Designing a minibinder against bacterial PhnB

The target is the bacterial protein PhnB: MSNDSTESAAGTGGTGGTDSTRTGIAPWLAVSDGQAAVDFYRAAFGAVELYRLDGEDGRPVVAQLAVDGAAFWIQDDPENSPTASMPHGSGGPVRMILTVADPDRLFGQAVAAGATTIAEVHEDHGWRVGRVADPSGHHWEISRQTGSDA

The starting binder is: KIRFKLHIKDKKLQKEMVRLIVRVLQDFQSYEGGIDVNIEQVAKQVKESLDELKKKYGSDPREEMIDQLAEMSKDSKKAKEFFYAIARKIEESQ

Structure prediction before any mutation:
């Protein structure tokens, strides 16, 4: 029958006996500067640092960050970041979709933290959505489903 | 919040060691979450990866991995059980 119907709802890190297998997907982002990226994601999205590997200079080579419990990885790898490897701020072939309760507020925080506006926050077919490029050139759509486009 | 220092200056080797360390951390996260992780198989895969890196780069990253595993083992009882078993397996292949 269906061979991949086991995808579970996210966000349950419960402790209650048999908490076990969860299929997940997490981004691994090449960033232009590991320390600057950690600082940006903290200021822009309220990210918290879960794991970190530093180089000899004490600066992060890899980190695992979480935004409201949703984890992703970054690696200090300027040659492979979108600003170095993709034409004219295209953001690369993968766009992050960050669904939040208040996209206007988070969009403003991201721009204040150093993101570049790609598209201002607006209504689009039942979504309130904006898009930014972070300092490494990754694109983030900051959005919420509103259902108001009917 | 776990922070570790990686003492590798060759940037290409560093990137590959980072990937290996992250895979081991992901296996530990599964183990810590109650998934039945085959620690002996993880250790065997780590050892094979280190052997390939030594062949590829001409320097032996084994001691750096053992140092990283030792640091990670300090974090909890489960971490000690998991990472120490891997470090021991790697050392046995000397």
């Amino acid at each position: 029958m269906s061979n991949d119907s086991t995808e579970s709802a996210a966000g349950t890190g419960g402790t209650g006996g048999t908490d076990s297998t969860r299929t997940g997907i997490a981004p691994w982002l090449a960033v232009s500067d590991g320390q600057a990226a950690v600082d940006f994601y903290r200021a822009a999205f309220g990210a918290v640092e879960l794991y970190r590997l530093d180089g000899e200079d004490g600066r992060p080579v890899v980190a695992q960050l979480a935004v409201d419990g949703a984890a992703f990885w970054i690696q200090d790898d300027p040659e492979n970041s979108p600003t170095a490897s993709m034409p004219h701020g295209s953001g690369g072939p993968v766009r992050m979709i960050l669904t939040v309760a208040d996209p206007d507020r988070l969009f403003g925080q991201a721009v204040a933290a150093g993101a570049t506006t790609i598209a201002e926050v607006h209504e689009d077919h039942g979504w309130r959505v904006g898009r930014v490029a972070d300092p490494s050139g990754h694109h983030w759509e900051i959005s919420r489903q509103t259902g108001s486009d009917a | 919040k776990i922070r570790f220092k990686l003492h590798i200056k060759d940037k290409k080797l560093q990137k590959e060691m980072v990937r290996l360390i992250v895979r081991v951390l992901q296996d530990f996260q599964s183990y810590e979450g109650g998934i039945d992780v085959n620690i002996e198989q993880v250790a065997k895969q780590v050892k094979e990866s280190l052997d390939e890196l030594k062949k590829k780069y001409g320097s032996d990253p084994r001691e750096e991995m053992i140092d990283q595993l030792a640091e990670m083992s300090k974090d909890s009882k489960k971490a000690k059980e998991f990472f120490y078993a891997i470090a021991r397996k790697i050392e046995e292949s000397q």

Every structure and outcome here is predicted by computation and judged at the interface, not measured.

1. Does predicted binding survive the binder swaps I2->V and R3->M intact? Both sit in the binder's first strand, and neither old residue has a known partner, because the starting design has no reliable placement on the target. The prediction stays about the same. Trimming one side chain and removing the other's charge leaves the placement uncertain, and the start remains the running best.

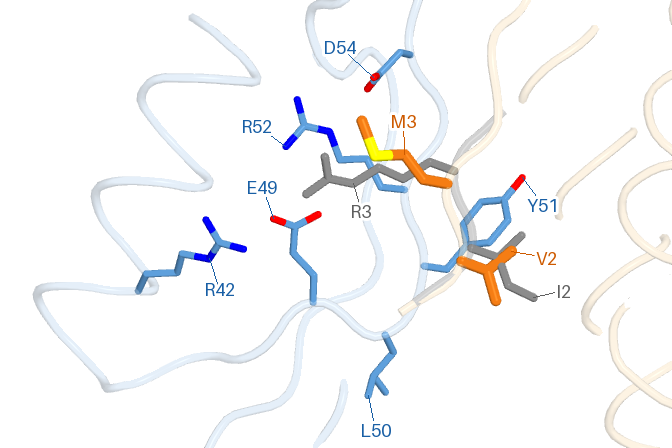
I2->V and R3->M, with old side chains gray, new ones orange, and target residues including E49, L50, Y51 and R52 blue. The close-ups each come from a single predicted structure, whose polar contacts are dashed; only those that persist from model to model count as bonds in the text.

2. Does pairing I2->L in the strand with K9->R in a loop improve binding to the target? Again, neither old residue has contacts we can trust. No, the pair is predicted to be roughly neutral. Both swaps preserve the side chain's character, hydrophobic or positive, and the binder still has no clear site, so we keep neither.

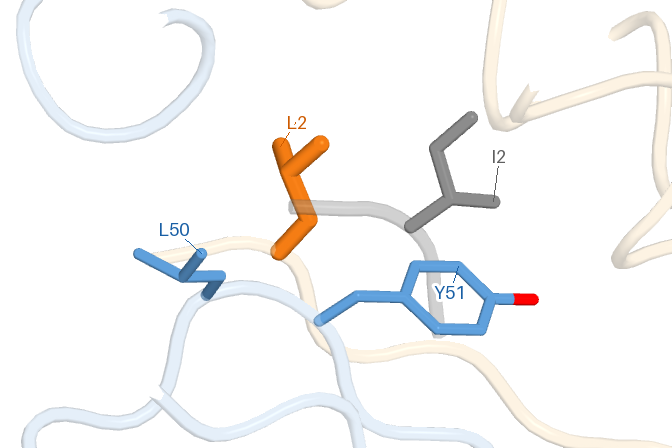
I2->L, with target residues L50 and Y51.

3. Does the binder gain or lose affinity with R3->I, which replaces a strand arginine that has no established partner? Neither; predicted affinity is about the same. Branched side chains such as isoleucine generally suit strands, but this one brings no dependable placement, and the running best stands.

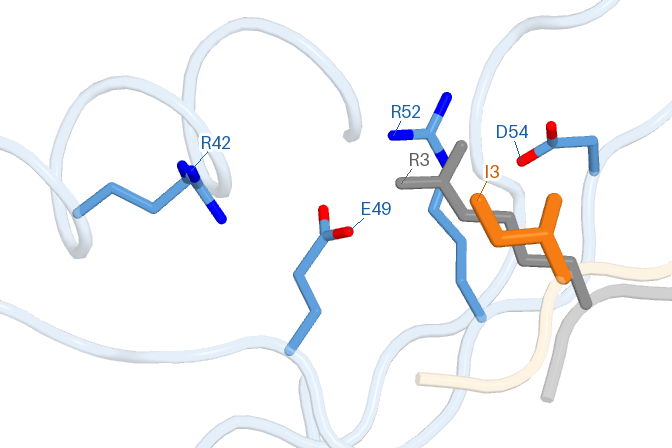
R3->I, with target residues R42, E49, R52 and D54.

4. Is there any binding benefit from R3->K, which keeps that same position positively charged? The prediction shows no real benefit or harm, and we stay with the start. Methionine, isoleucine and lysine all leave the binder unplaced, which suggests that position 3 is not the main obstacle in this design.

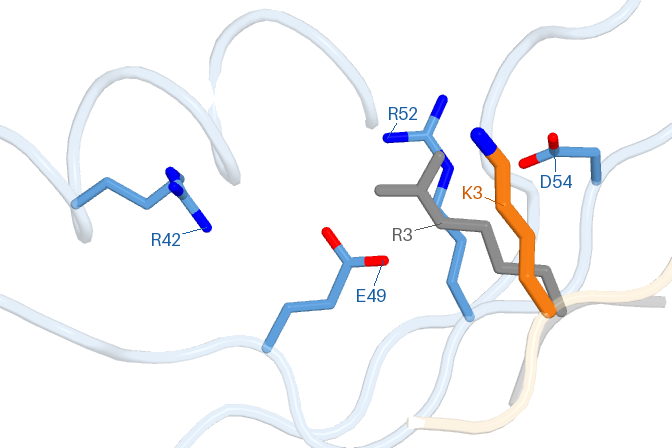
R3->K, with target residues R42, E49, R52 and D54.

5. Could F4->L and K5->R, at two more strand positions without reliable contacts, give the binder a tighter hold? Yes, a far tighter predicted hold, and this becomes the running best. The binder now has a defined position. Its L4 forms backbone hydrogen bonds with target R52 and D54, as neighbouring strands do in a sheet, and rests against target L53. Binder R5 hydrogen-bonds to the backbone of target G55 and E56 and lies against G58. Leucine may fit beside L53 more easily than a bulky ring, and arginine offers a loop more hydrogen-bond donors than lysine. Since the swaps arrive together, we cannot credit either alone.

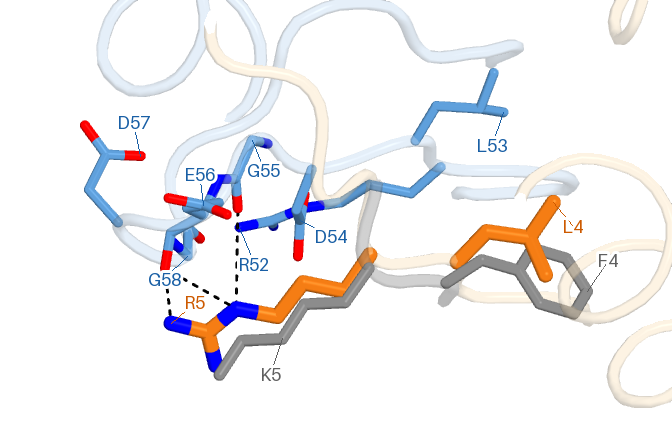
F4->L and K5->R, with the target stretch from R52 to G58.

6. Does binding survive D36->N intact, given that this loop aspartate only grazes target D19? Yes, predicted binding is essentially intact. The asparagine finds no lasting partner, the binder shifts, and its R3 is no longer near the like charge of target R42. The charge at position 36 seems to matter little, and the swap is not carried forward.

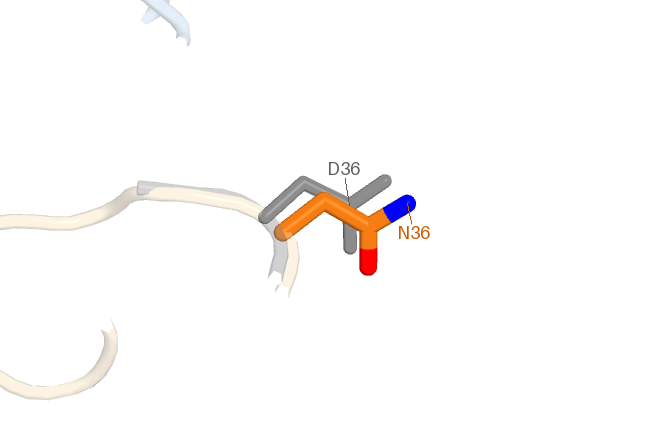
D36->N, with no target residue near enough to be shown.

7. Does R5->E improve binding, where the arginine bonds to the backbone of target G55 and E56 and touches G58? No, predicted binding gets worse, so R5 stays. The glutamate only brushes target D54, the binder moves, and its L6 loses a backbone hydrogen bond with target E56. A likely reason is that glutamate's side chain cannot donate the bonds arginine does, and its negative charge is poorly suited to a stretch containing D54, E56 and D57.

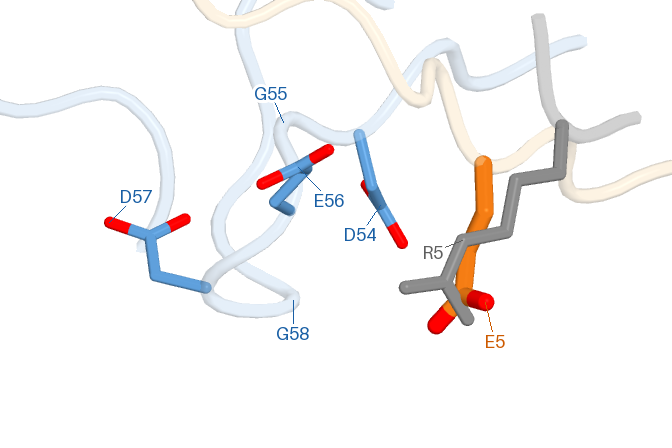
R5->E, with target residues D54, G55, E56, D57 and G58.

8. Does the binder gain or lose affinity with L6->K? This leucine sits in the loop just past the strand, pairing its backbone with that of target D54 and E56. The variant loses a great deal of predicted affinity and can no longer be placed reliably, so we keep L6. Lysine has the same backbone groups, so those bonds alone do not explain the loss. Perhaps the hydrophobic leucine helps hold the backbone where it can pair.

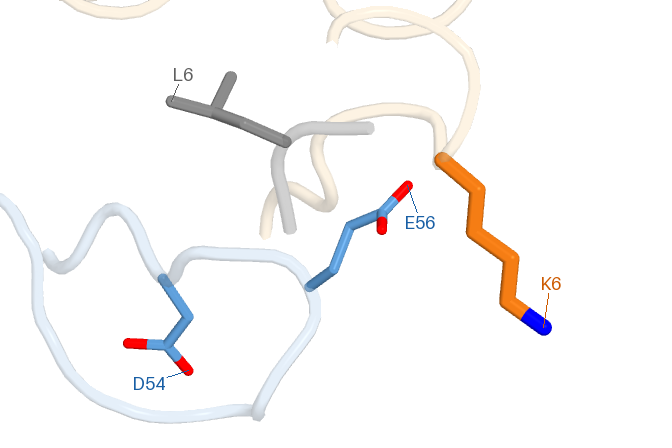
L6->K, with target residues D54 and E56.

9. Is there any binding benefit from L4->T together with R23->D? Binder L4 pairs with target R52 and D54 and leans on L53, while R23, in the first helix, has no consistent target contact. None; the pair is a predicted liability and is dropped. T4 keeps the backbone bonds but gives up the packing against L53. As the binder shifts, its I21 also leaves L53, its R5 loses the bond to target E56, and its R3 moves away from target R42. Threonine may be too small and polar to cover L53, though R23->D could share the blame.

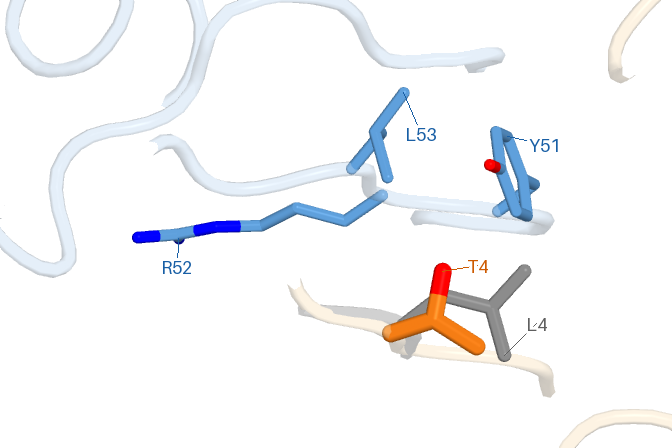
L4->T, with target residues Y51, R52 and L53.

10. Could R19->T, at a position in the first helix with no persistent target contact, give a tighter hold? No, the modelled hold is looser, and R19 stays. Threonine has no persistent partner either, so the contacts do not explain this round. One possibility is that threonine, which suits helices less well than arginine, unsettles the binder's own fold.

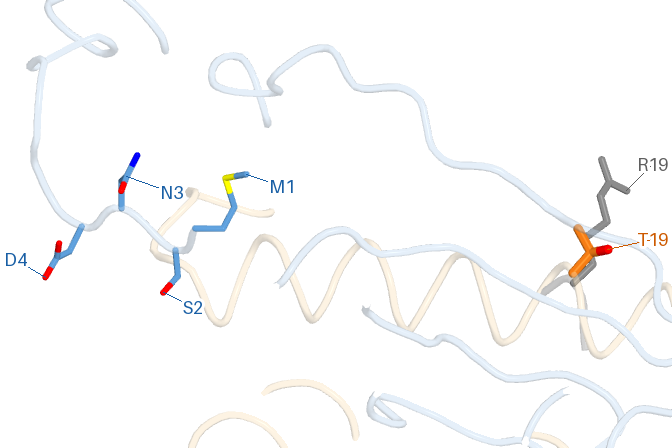
R19->T, with target residues M1, S2, N3 and D4.

11. Does binding survive K1->E intact? The binder's first residue lies against target E49 and close to the like charge of target R42. Yes, computed binding is about the same, and the running best is unchanged. The binder shifts, and the glutamate now sits near the negative E49. Reversing the charge may simply trade one repulsion for another.

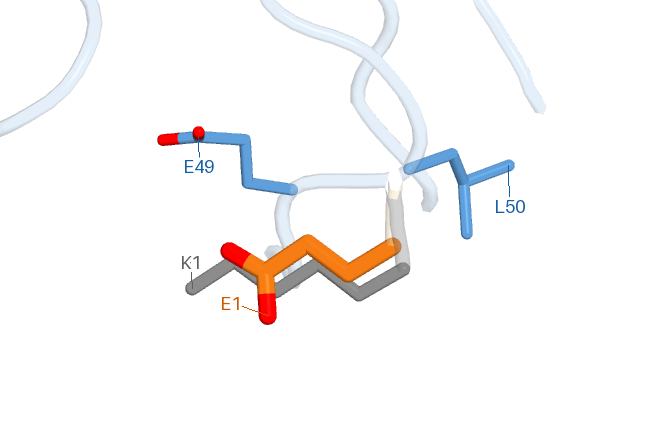
K1->E, with target residues E49 and L50.

12. Does I35->E improve binding, where the binder's loop isoleucine nestles against target D19 and R22? No, it makes predicted binding worse, and we keep I35. The glutamate lies against target T21 instead, and the binder repositions. Its K15 gains a salt bridge with target D77 and its R19 meets target W28, but its R5 and L6 both lose their hydrogen bonds to target E56. The new contacts apparently fail to repay those losses, suggesting that hydrophobic packing at position 35 helps align the wider interface.

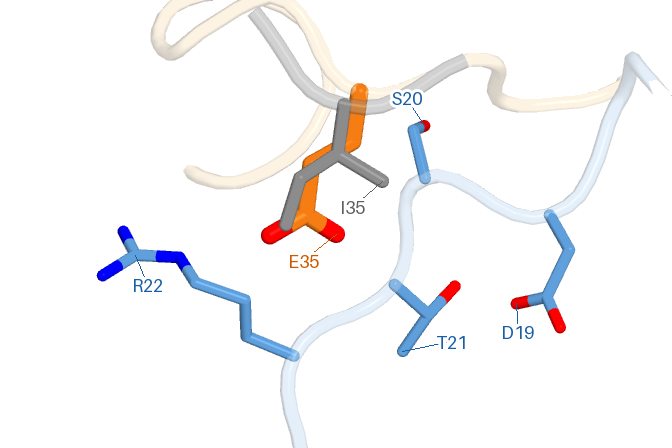
I35->E, with target residues D19, S20, T21 and R22.

13. Does the binder gain or lose affinity with R3->E and Q14->L? Its R3 forms a salt bridge with target E49 and lies along R52, despite the nearby positive charges of target R42 and R52. Its Q14, in the first helix, just skims target V61. Predicted affinity falls sharply, no trustworthy placement remains, and both swaps are discarded. Turning the attraction to E49 into a repulsion is a plausible cause, but this round cannot separate that from Q14->L. The earlier neutral swaps at position 3 fit this reading, since that binder had no established salt bridge to lose.

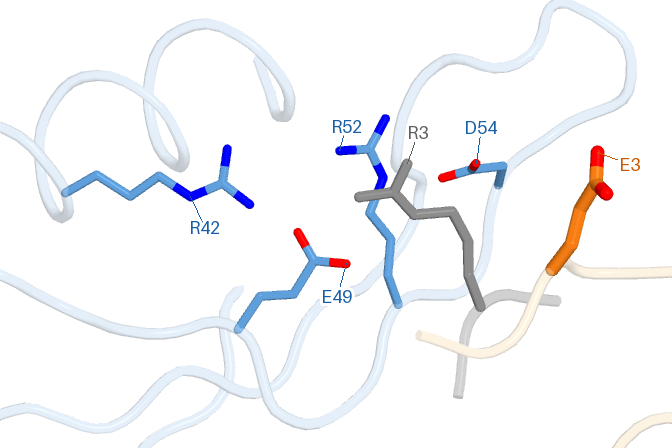
R3->E, with target residues R42, E49, R52 and D54.

14. Is there any binding benefit from L25->I, where a leucine in the first helix presses against target Y51 and W73? Yes, a predicted benefit, and this becomes the running best. Isoleucine touches the same aromatic rings, but the binder shifts so that its L6 gains packing against target L53 while its Q29 loses packing against Y51. The two side chains are equal in size, so the gain probably comes from how their different branching seats the helix.

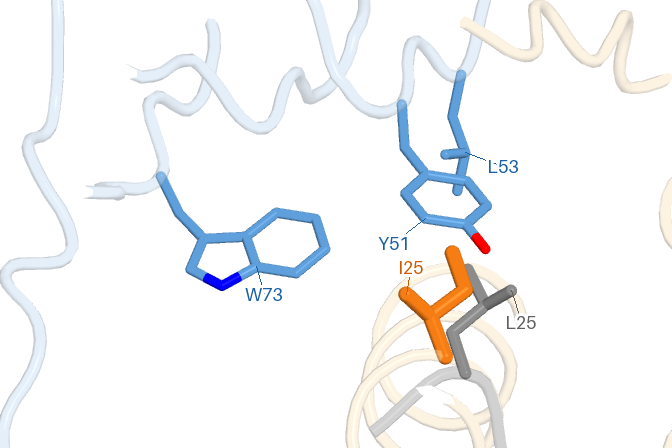
L25->I, with target residues Y51, L53 and W73.

15. Could K1->G, which removes the side chain resting on target E49, give a tighter hold? Yes, the predicted hold is tighter, and the swap is kept. Glycine makes only glancing contact with target E49 and L50, and binder R5 loses its bond to target G55, so the contacts do not account for the gain. Since glutamate here made little difference, less bulk or more backbone freedom may matter more than the sign of the charge.

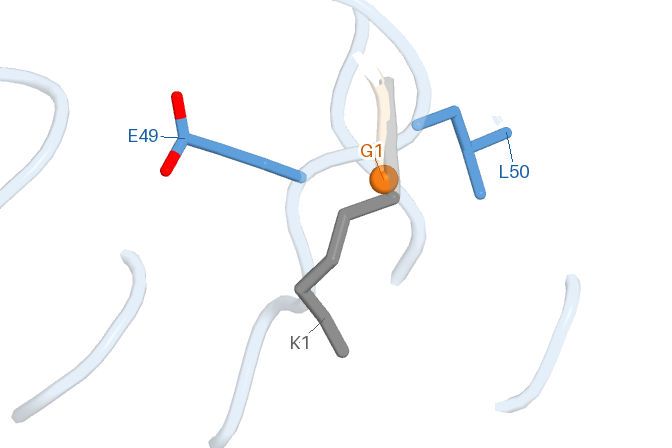
K1->G, with target residues E49 and L50.

The best design overall carries K1->G, F4->L, K5->R and L25->I: GIRLRLHIKDKKLQKEMVRLIVRVIQDFQSYEGGIDVNIEQVAKQVKESLDELKKKYGSDPREEMIDQLAEMSKDSKKAKEFFYAIARKIEESQ

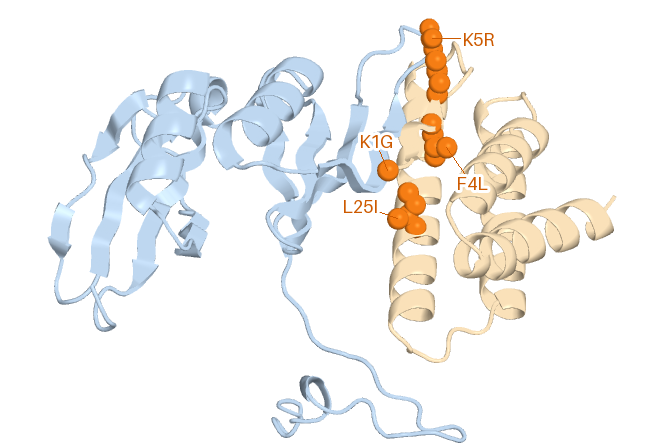
The final complex, with the target pale blue, the binder pale orange, and side chains that differ from the start as orange spheres.

This design has a confidently modelled interface and is predicted to bind far better than the start. So what does PhnB want from a binder? The predictions favor a strand that pairs with the target's own, with the backbones of binder I2, L4 and L6 bonding along target L50, R52, D54 and E56. They favor medium-sized hydrophobic side chains along this stretch, with I2 against target Y51 and L4 against L53. Between them, binder R3 forms a salt bridge with target E49 and R5 bonds to the backbone of E56, while glycine does best of the residues tried at position 1.

Beside the strand, the predictions favor a hydrophobic helix face. Binder V18 and I21 cover target L53, V22 meets W28 and W73, and position 25 fits against Y51 and W73, preferably as isoleucine. Binder I35 adds hydrophobic packing against target S20 and R22. Other modelled contacts are untested by swaps, including binder M72 against target Y51 and hydrogen bonds from binder Q29 and G33 to target Q64 and R22, respectively.

The predictions argue against glutamate at binder positions 5 and 35, lysine at 6, and threonine at 19, even though that last position has no steady target contact. Glutamate at 3 and threonine at 4 also look unfavorable, though each was tried only alongside another swap.